The binder in this series covered a mixed surface on the chemotaxis protein CheX from Thermodesulfobacteriaceae, where helices, strands and loops meet. Isoleucine, valine, leucine and phenylalanine side chains made much of this surface hydrophobic, while threonines, lysines and acidic residues supplied polar groups alongside them.

The target sequence: MANTIAEAIKEAVTEVITTYTGNSPELTATEARKEDFALAEISSIIGLTGEKLQGAFVVSMERELLFQLMQALLGEAPKDLNQEALDMAGELSNMICGGFRRRFEKFGTTLKASVPSMITGKDYKVHSLCKTPRVTFKFKVGDHPLYIEFCLDKIG

The starting design, a 63-residue minibinder: MTVTVDADNYLDFVLEFLLDYDDDDEVEVEIDSGIVRTTAKDVFDVVIDFLRRGIDPIVRMLN

All structures and outcomes here were computed, with each verdict set by a structure prediction model's interface score and none by an experiment. Each candidate was made from, and compared with, the best design so far, called the template. The starting design served as the first template, and the model could not place it on CheX with confidence.

## Candidate 1: D8E

D8E, in a binder loop, left the prediction about where it was. Glutamate kept the negative charge of Asp8 and reached slightly farther, but neither version had a reliable position on the target. The template stayed the same.

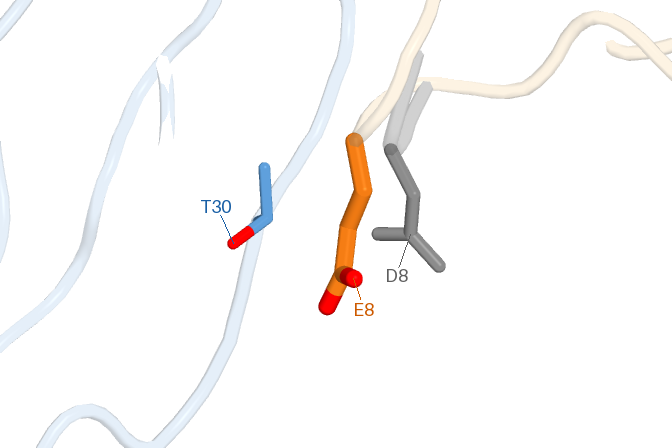
D8E near target Thr30, with the old side chain in gray, the new one in orange and the target in blue. In every panel, a dashed line is a polar contact in that particular model; only those that persist from model to model count as bonds in the text.

## Candidate 2: D8Q

D8Q finished level with the template. Exchanging the acid for a neutral amide still left the binder's placement uncertain, which suggested that this charge alone was not the obstacle.

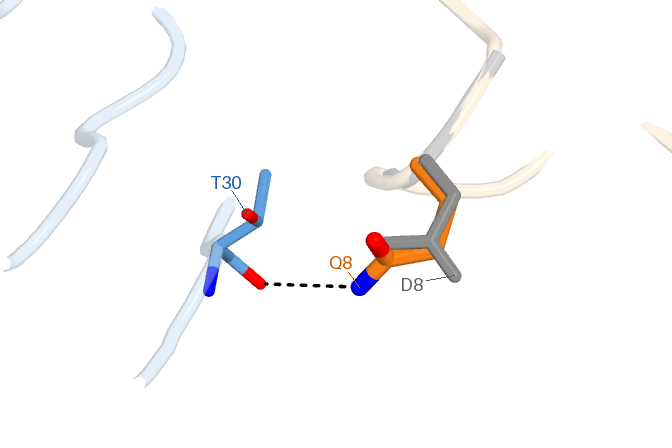
D8Q, shown with target Thr30.

## Candidate 3: L18W

L18W, in the binder's first helix, made little difference by the score. Tryptophan offered a much larger hydrophobic surface, yet no dependable complex emerged. A tie between two poorly placed designs said little about what this position preferred.

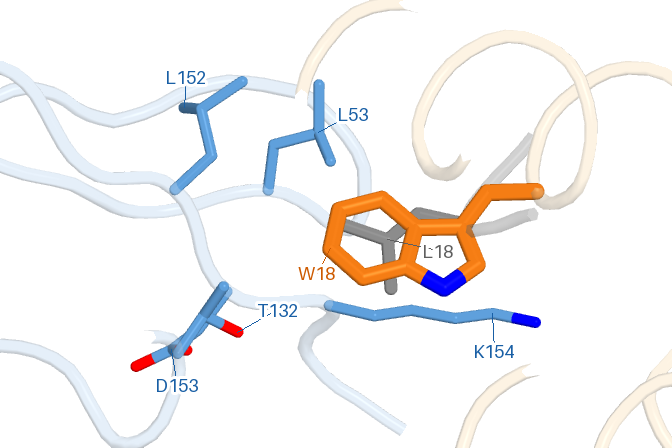
L18W with target Leu53, Thr132, Leu152, Asp153 and Lys154.

## Candidate 4: Y10N

Y10N, also in the first helix, underperformed in silico. Neither design was docked convincingly, so contacts could not explain the drop. Asparagine lacks tyrosine's aromatic surface and is a poor helix former, and either property may have mattered.

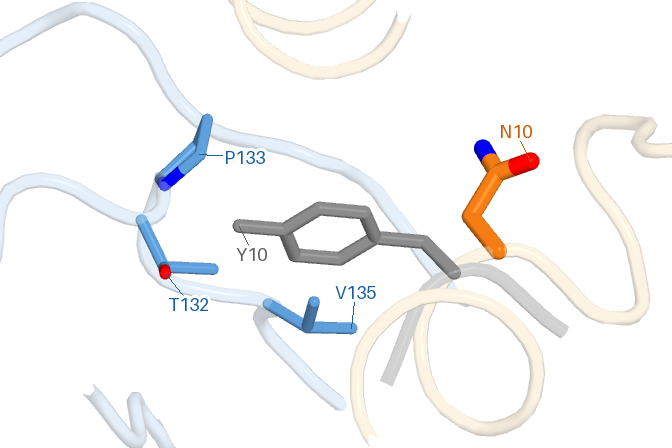
Y10N with target Thr132, Pro133 and Val135.

## Candidate 5: A7M

A7M came out far ahead in the prediction. The model now placed the binder confidently, with Met7 reaching from its loop to lie against Thr30 and Glu31 on a target strand.

Both target residues are polar, but their side chains also contain carbon atoms on which a nonpolar group can rest. Methionine, long and flexible, probably reached a surface that alanine's methyl group could not. A7M was carried forward into the new template.

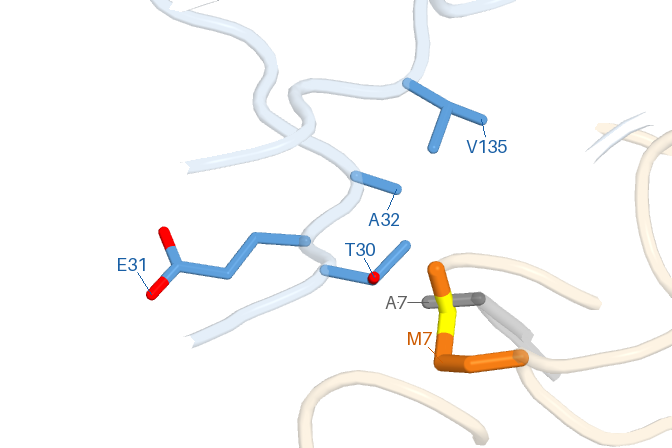
A7M with target Thr30, Glu31, Ala32 and Val135.

## Candidate 6: L18V

L18V was far inferior by the score. In the template, binder Leu18 nestled against target Leu53, Leu152, Asp153 and Lys154; with valine, the complex was no longer well defined. Valine is shorter and branches close to the backbone, so it likely fell short of this patch while also suiting the helix less well.

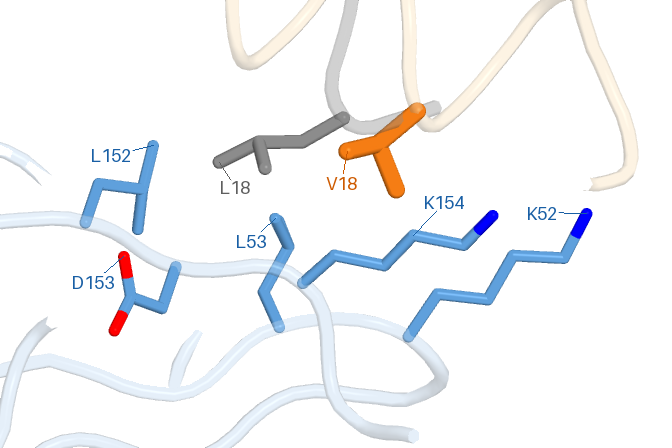
L18V with target Lys52, Leu53, Leu152, Asp153 and Lys154.

## Candidate 7: N63Q

With N63Q, at the binder's C-terminus, the design fell far behind in the prediction. Neither amide side chain touched CheX consistently. Elsewhere, binder Ile48 lost its contact with target Ala32, and binder Arg52 gave up a hydrogen bond to the Ala32 backbone and leaned on target Pro133. The contacts did not reveal why a terminal edit would disturb the second helix.

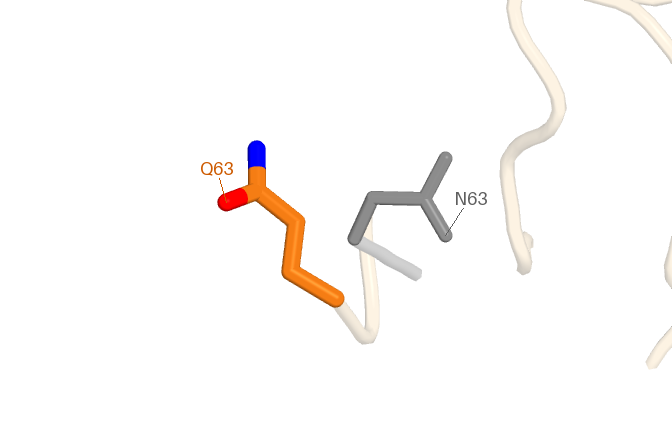
N63Q, with the old binder overlaid on the new pose and no target residue near enough to draw.

## Candidate 8: D12L

D12L underperformed by a wide margin in silico. From the first helix, Asp12 had rested against target Thr4 and Ile5 and formed a hydrogen bond with the Ile5 backbone. A leucine side chain cannot make that bond, and the variant had no reliable placement. Aspartate plausibly helped fix the helix in position, since hydrogen bonds are directional in a way that hydrophobic contacts are not.

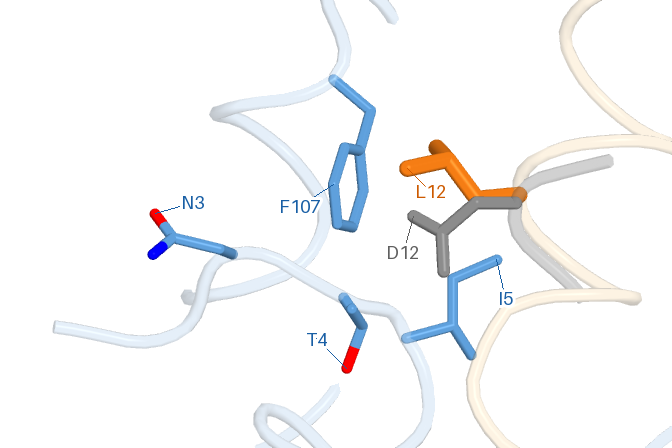
D12L with target Asn3, Thr4, Ile5 and Phe107.

## Candidate 9: F44L

F44L, in the second helix, roughly matched the template and was not kept. Phe44 had lain against target Thr132, which leucine only grazed, while binder Arg52 picked up contact with target Pro133. Either the ring contributed little or the new contact made up for it.

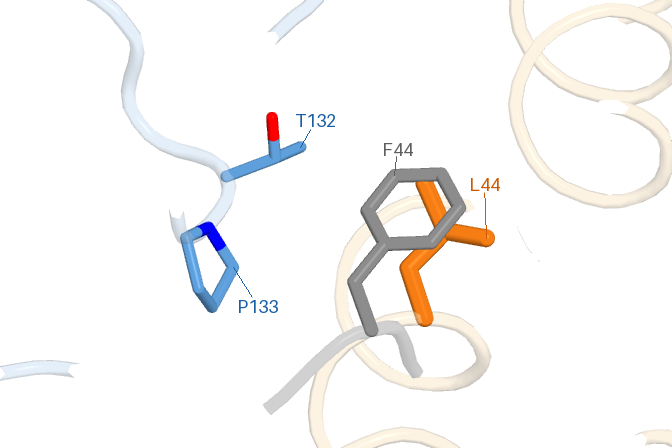
F44L with target Thr132 and Pro133.

## Candidate 10: M7W

By the score, M7W was greatly inferior to the template. Methionine's fit against target Thr30 and Glu31 gave way to an uncertain complex. Hydrophobic bulk alone was apparently not enough, perhaps because a broad, rigid indole cannot follow the strand's surface as a slender chain can.

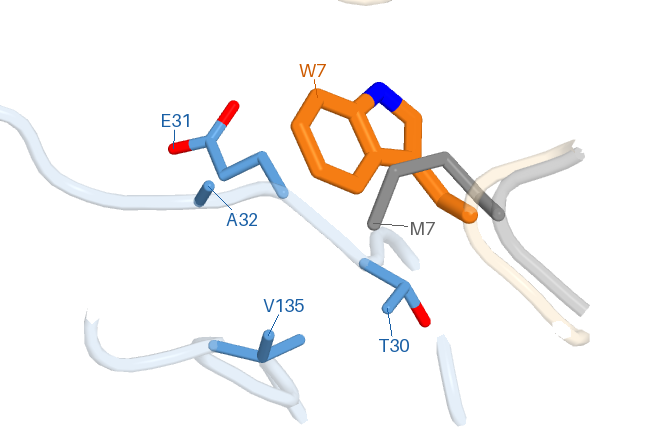
M7W with target Thr30, Glu31, Ala32 and Val135.

## Candidate 11: M7S

M7S came out far behind in the prediction. Without methionine resting on target Thr30 and Glu31, the model again could not settle on a placement. Serine, like the original alanine, was probably too short. Together with tryptophan, these results pointed to a need for both reach and flexibility at position 7.

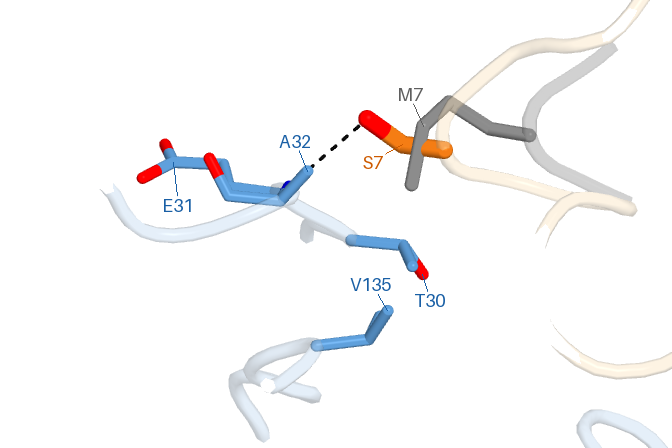
M7S with target Thr30, Glu31, Ala32 and Val135.

## Candidate 12: V43L

V43L, in the second helix, underperformed heavily in silico. Neither side chain had a lasting contact with CheX, but the changes seen with N63Q returned: binder Ile48 left target Ala32, and binder Arg52 traded its hydrogen bond to that residue's backbone for contact with target Pro133. Leucine may have altered the binder's internal packing, although the interface contacts could not establish this.

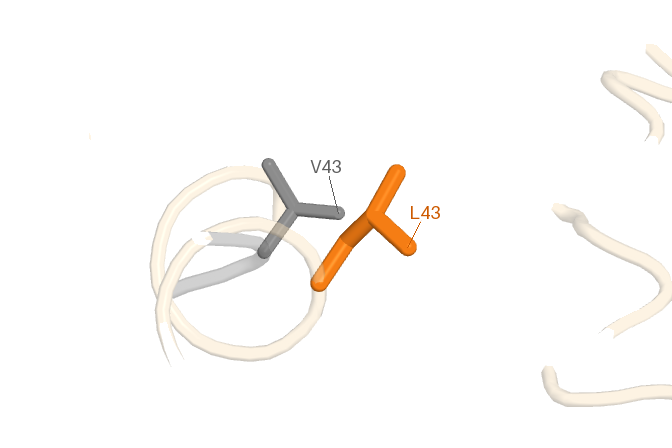
V43L, with the old binder superimposed on the new pose and no target residue within drawing range.

## Candidate 13: L18M

L18M put the design far behind the template in the prediction. Leucine's seat on target Leu53 and the stretch from Leu152 to Lys154 was replaced by no trustworthy arrangement at all. Methionine is hydrophobic and long enough, so its failure alongside valine's suggested that this patch favored leucine's particular branched shape.

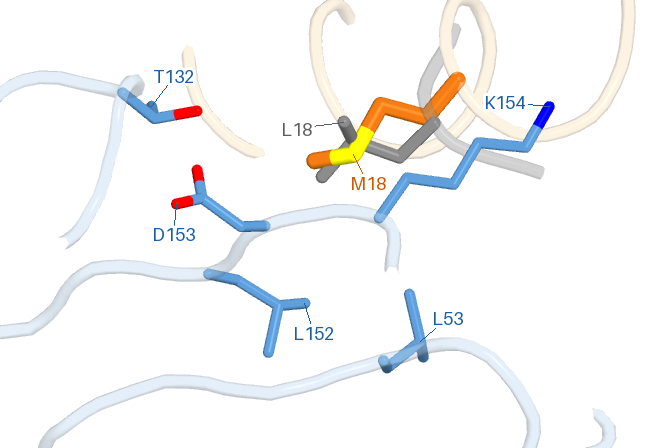
L18M with target Leu53, Thr132, Leu152, Asp153 and Lys154.

## Candidate 14: L11K

L11K proved far inferior by the score. Leu11, on the first helix, had sat in a wholly nonpolar cluster of target Ile5, Val135, Phe137 and Phe150, and the lysine variant could not be docked with confidence. The likely cause was the cost of stripping water from a charged group in a place that offered no opposite charge.

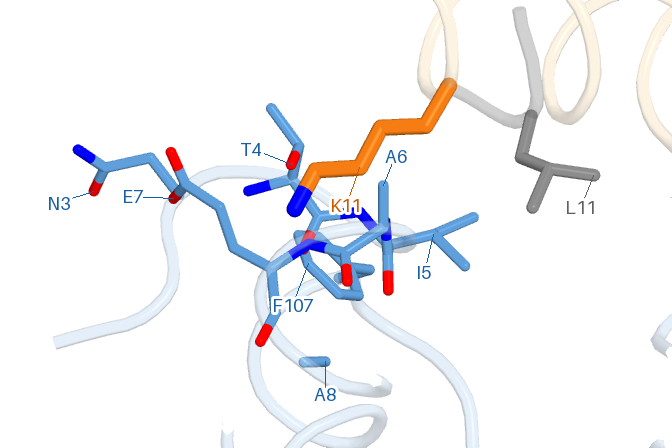
L11K, overlaid on the earlier design's pose, with target residues Asn3 through Ala8 and Phe107.

## Candidate 15: F17V

F17V, in the first helix, outperformed the template by a large margin in silico. Neither residue made consistent contact with CheX, and the only change noted elsewhere was the loss of the hydrogen bond from binder Arg52 to the target Ala32 backbone.

The contacts therefore did not explain the gain. One possibility was that a smaller side chain let the binder's own fold settle differently, presenting neighbors such as Leu18 more favorably. The template now carried A7M+F17V.

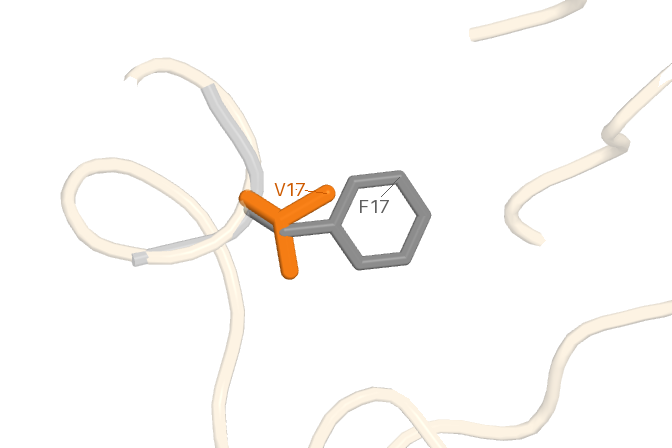
F17V, with no target residue close enough to appear.

## Candidate 16: I48A

I48A, in the second helix, came out ahead in the prediction. Ile48 had touched target Ala32 and Pro133, whereas alanine touched only Pro133. Binder Arg52 lost a salt bridge with target Glu35, but settled against Ala32 and regained the hydrogen bond to its backbone.

Trimming the side chain may have eased crowding between this helix and the target. The edit was kept, making the template A7M+F17V+I48A.

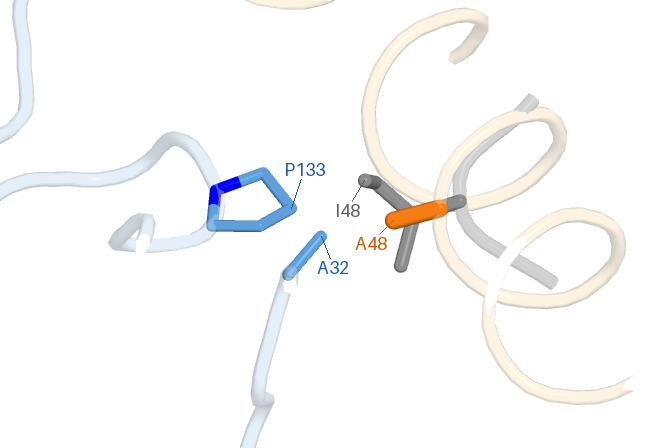
I48A with target Ala32 and Pro133.

## Candidate 17: F44A

F44A was about even with the template by the score and was not adopted. Phe44 now contacted target Thr132 and Pro133, and alanine retained only Thr132. As with leucine earlier, losing the ring had little effect, so position 44 appeared to lie in the interface without carrying much of it.

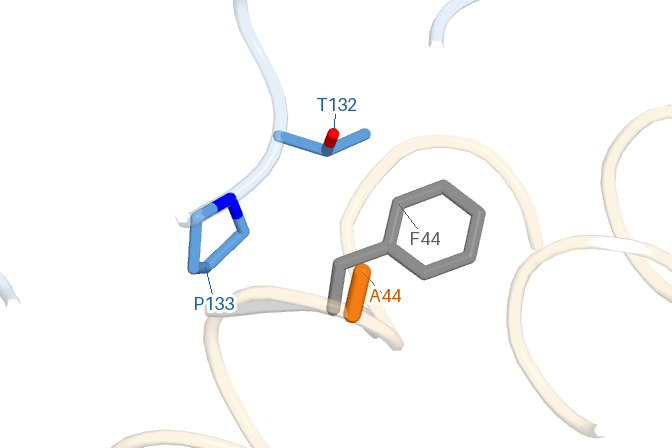
F44A with target Thr132 and Pro133.

## Candidate 18: D8E

D8E, tried this time on the updated template, produced a tie in silico. Asp8 had only brushed target Thr4 and Ala6. Glutamate lay against Thr4, hydrogen bonded to it and formed a salt bridge with target Lys10, but it also approached the negatively charged target Glu7. Repulsion may have offset the attraction, or these polar contacts may have been worth little in competition with water. Asp8 stayed.

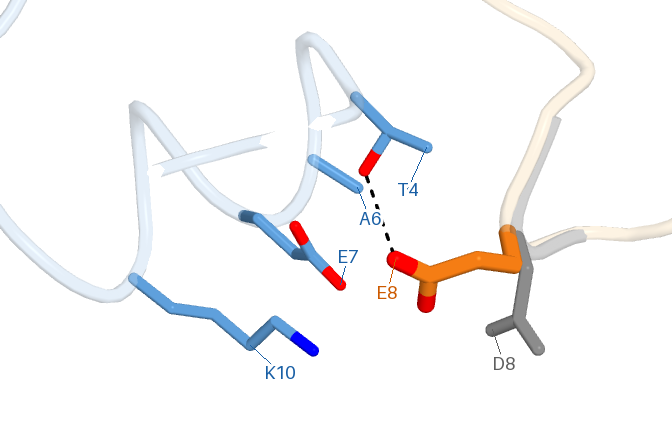
D8E with target Thr4, Ala6, Glu7 and Lys10.

## Candidate 19: A48V

A48V neither gained nor lost appreciable ground in the prediction. Valine kept the contact with target Pro133 and added Ala32. Binder Asp45 came to rest against target Lys34, binder Asp49 formed a salt bridge with the same lysine, and binder Arg52 swapped its hydrogen bond to the Ala32 backbone for a salt bridge with target Glu35.

The second helix thus seemed to have alternative arrangements of similar merit. Because valine matched alanine without the Arg52 hydrogen bond, smaller size was a better explanation than that bond for the earlier gain over isoleucine. The template kept Ala48.

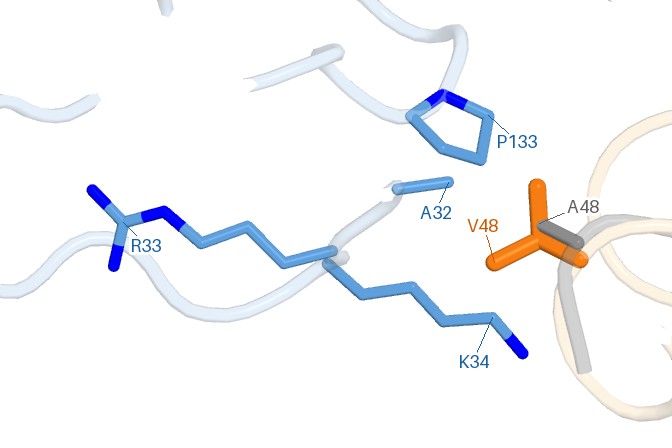
A48V with target Ala32, Arg33, Lys34 and Pro133.

## The best design

The best design overall was candidate 16, carrying A7M+F17V+I48A. It was far superior to the starting design by the score, and its interface was predicted with confidence.

Its sequence: MTVTVDMDNYLDFVLEVLLDYDDDDEVEVEIDSGIVRTTAKDVFDVVADFLRRGIDPIVRMLN

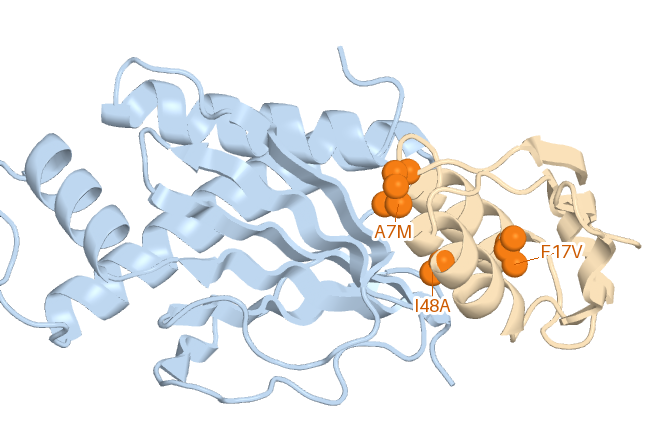
The whole final complex, with CheX in pale blue, the binder in pale orange and the side chains that differ from the start as orange spheres.

## What CheX wanted from a binder

The predictions favored a first helix with a leucine-rich face. Binder Leu11 sat among target Ile5, Val135, Phe137 and Phe150, and binder Leu18 covered the patch around target Leu53 and Leu152. Binder Tyr10, preferred over asparagine, rested on target Val135. Two other residues appeared to anchor this face: a long, flexible methionine at binder position 7, lying along target Thr30 to Ala32, and an aspartate at binder position 12, hydrogen bonded to the target Ile5 backbone.

Other modelled contacts were never tested by an edit. Binder Leu15 met target Ile5 and Phe104, and binder Leu19 met target Leu53. Target Lys154 formed a hydrogen bond with the backbone of binder Tyr21 and a salt bridge with binder Asp23.

The second helix, facing target Ala32, Thr132 and Pro133, did best with a small nonpolar residue, alanine or valine, at position 48. Binder positions 8 and 44 tolerated the replacements tried. Away from the interface, the predictions strongly favored Val17 over phenylalanine, Val43 over leucine and Asn63 over glutamine, for reasons that remained unclear.

For predicted binding, the things to avoid were a charge like lysine's at position 11, a nonpolar replacement for Asp12, a very small or bulky aromatic residue at position 7, and even seemingly conservative substitutes for Leu18.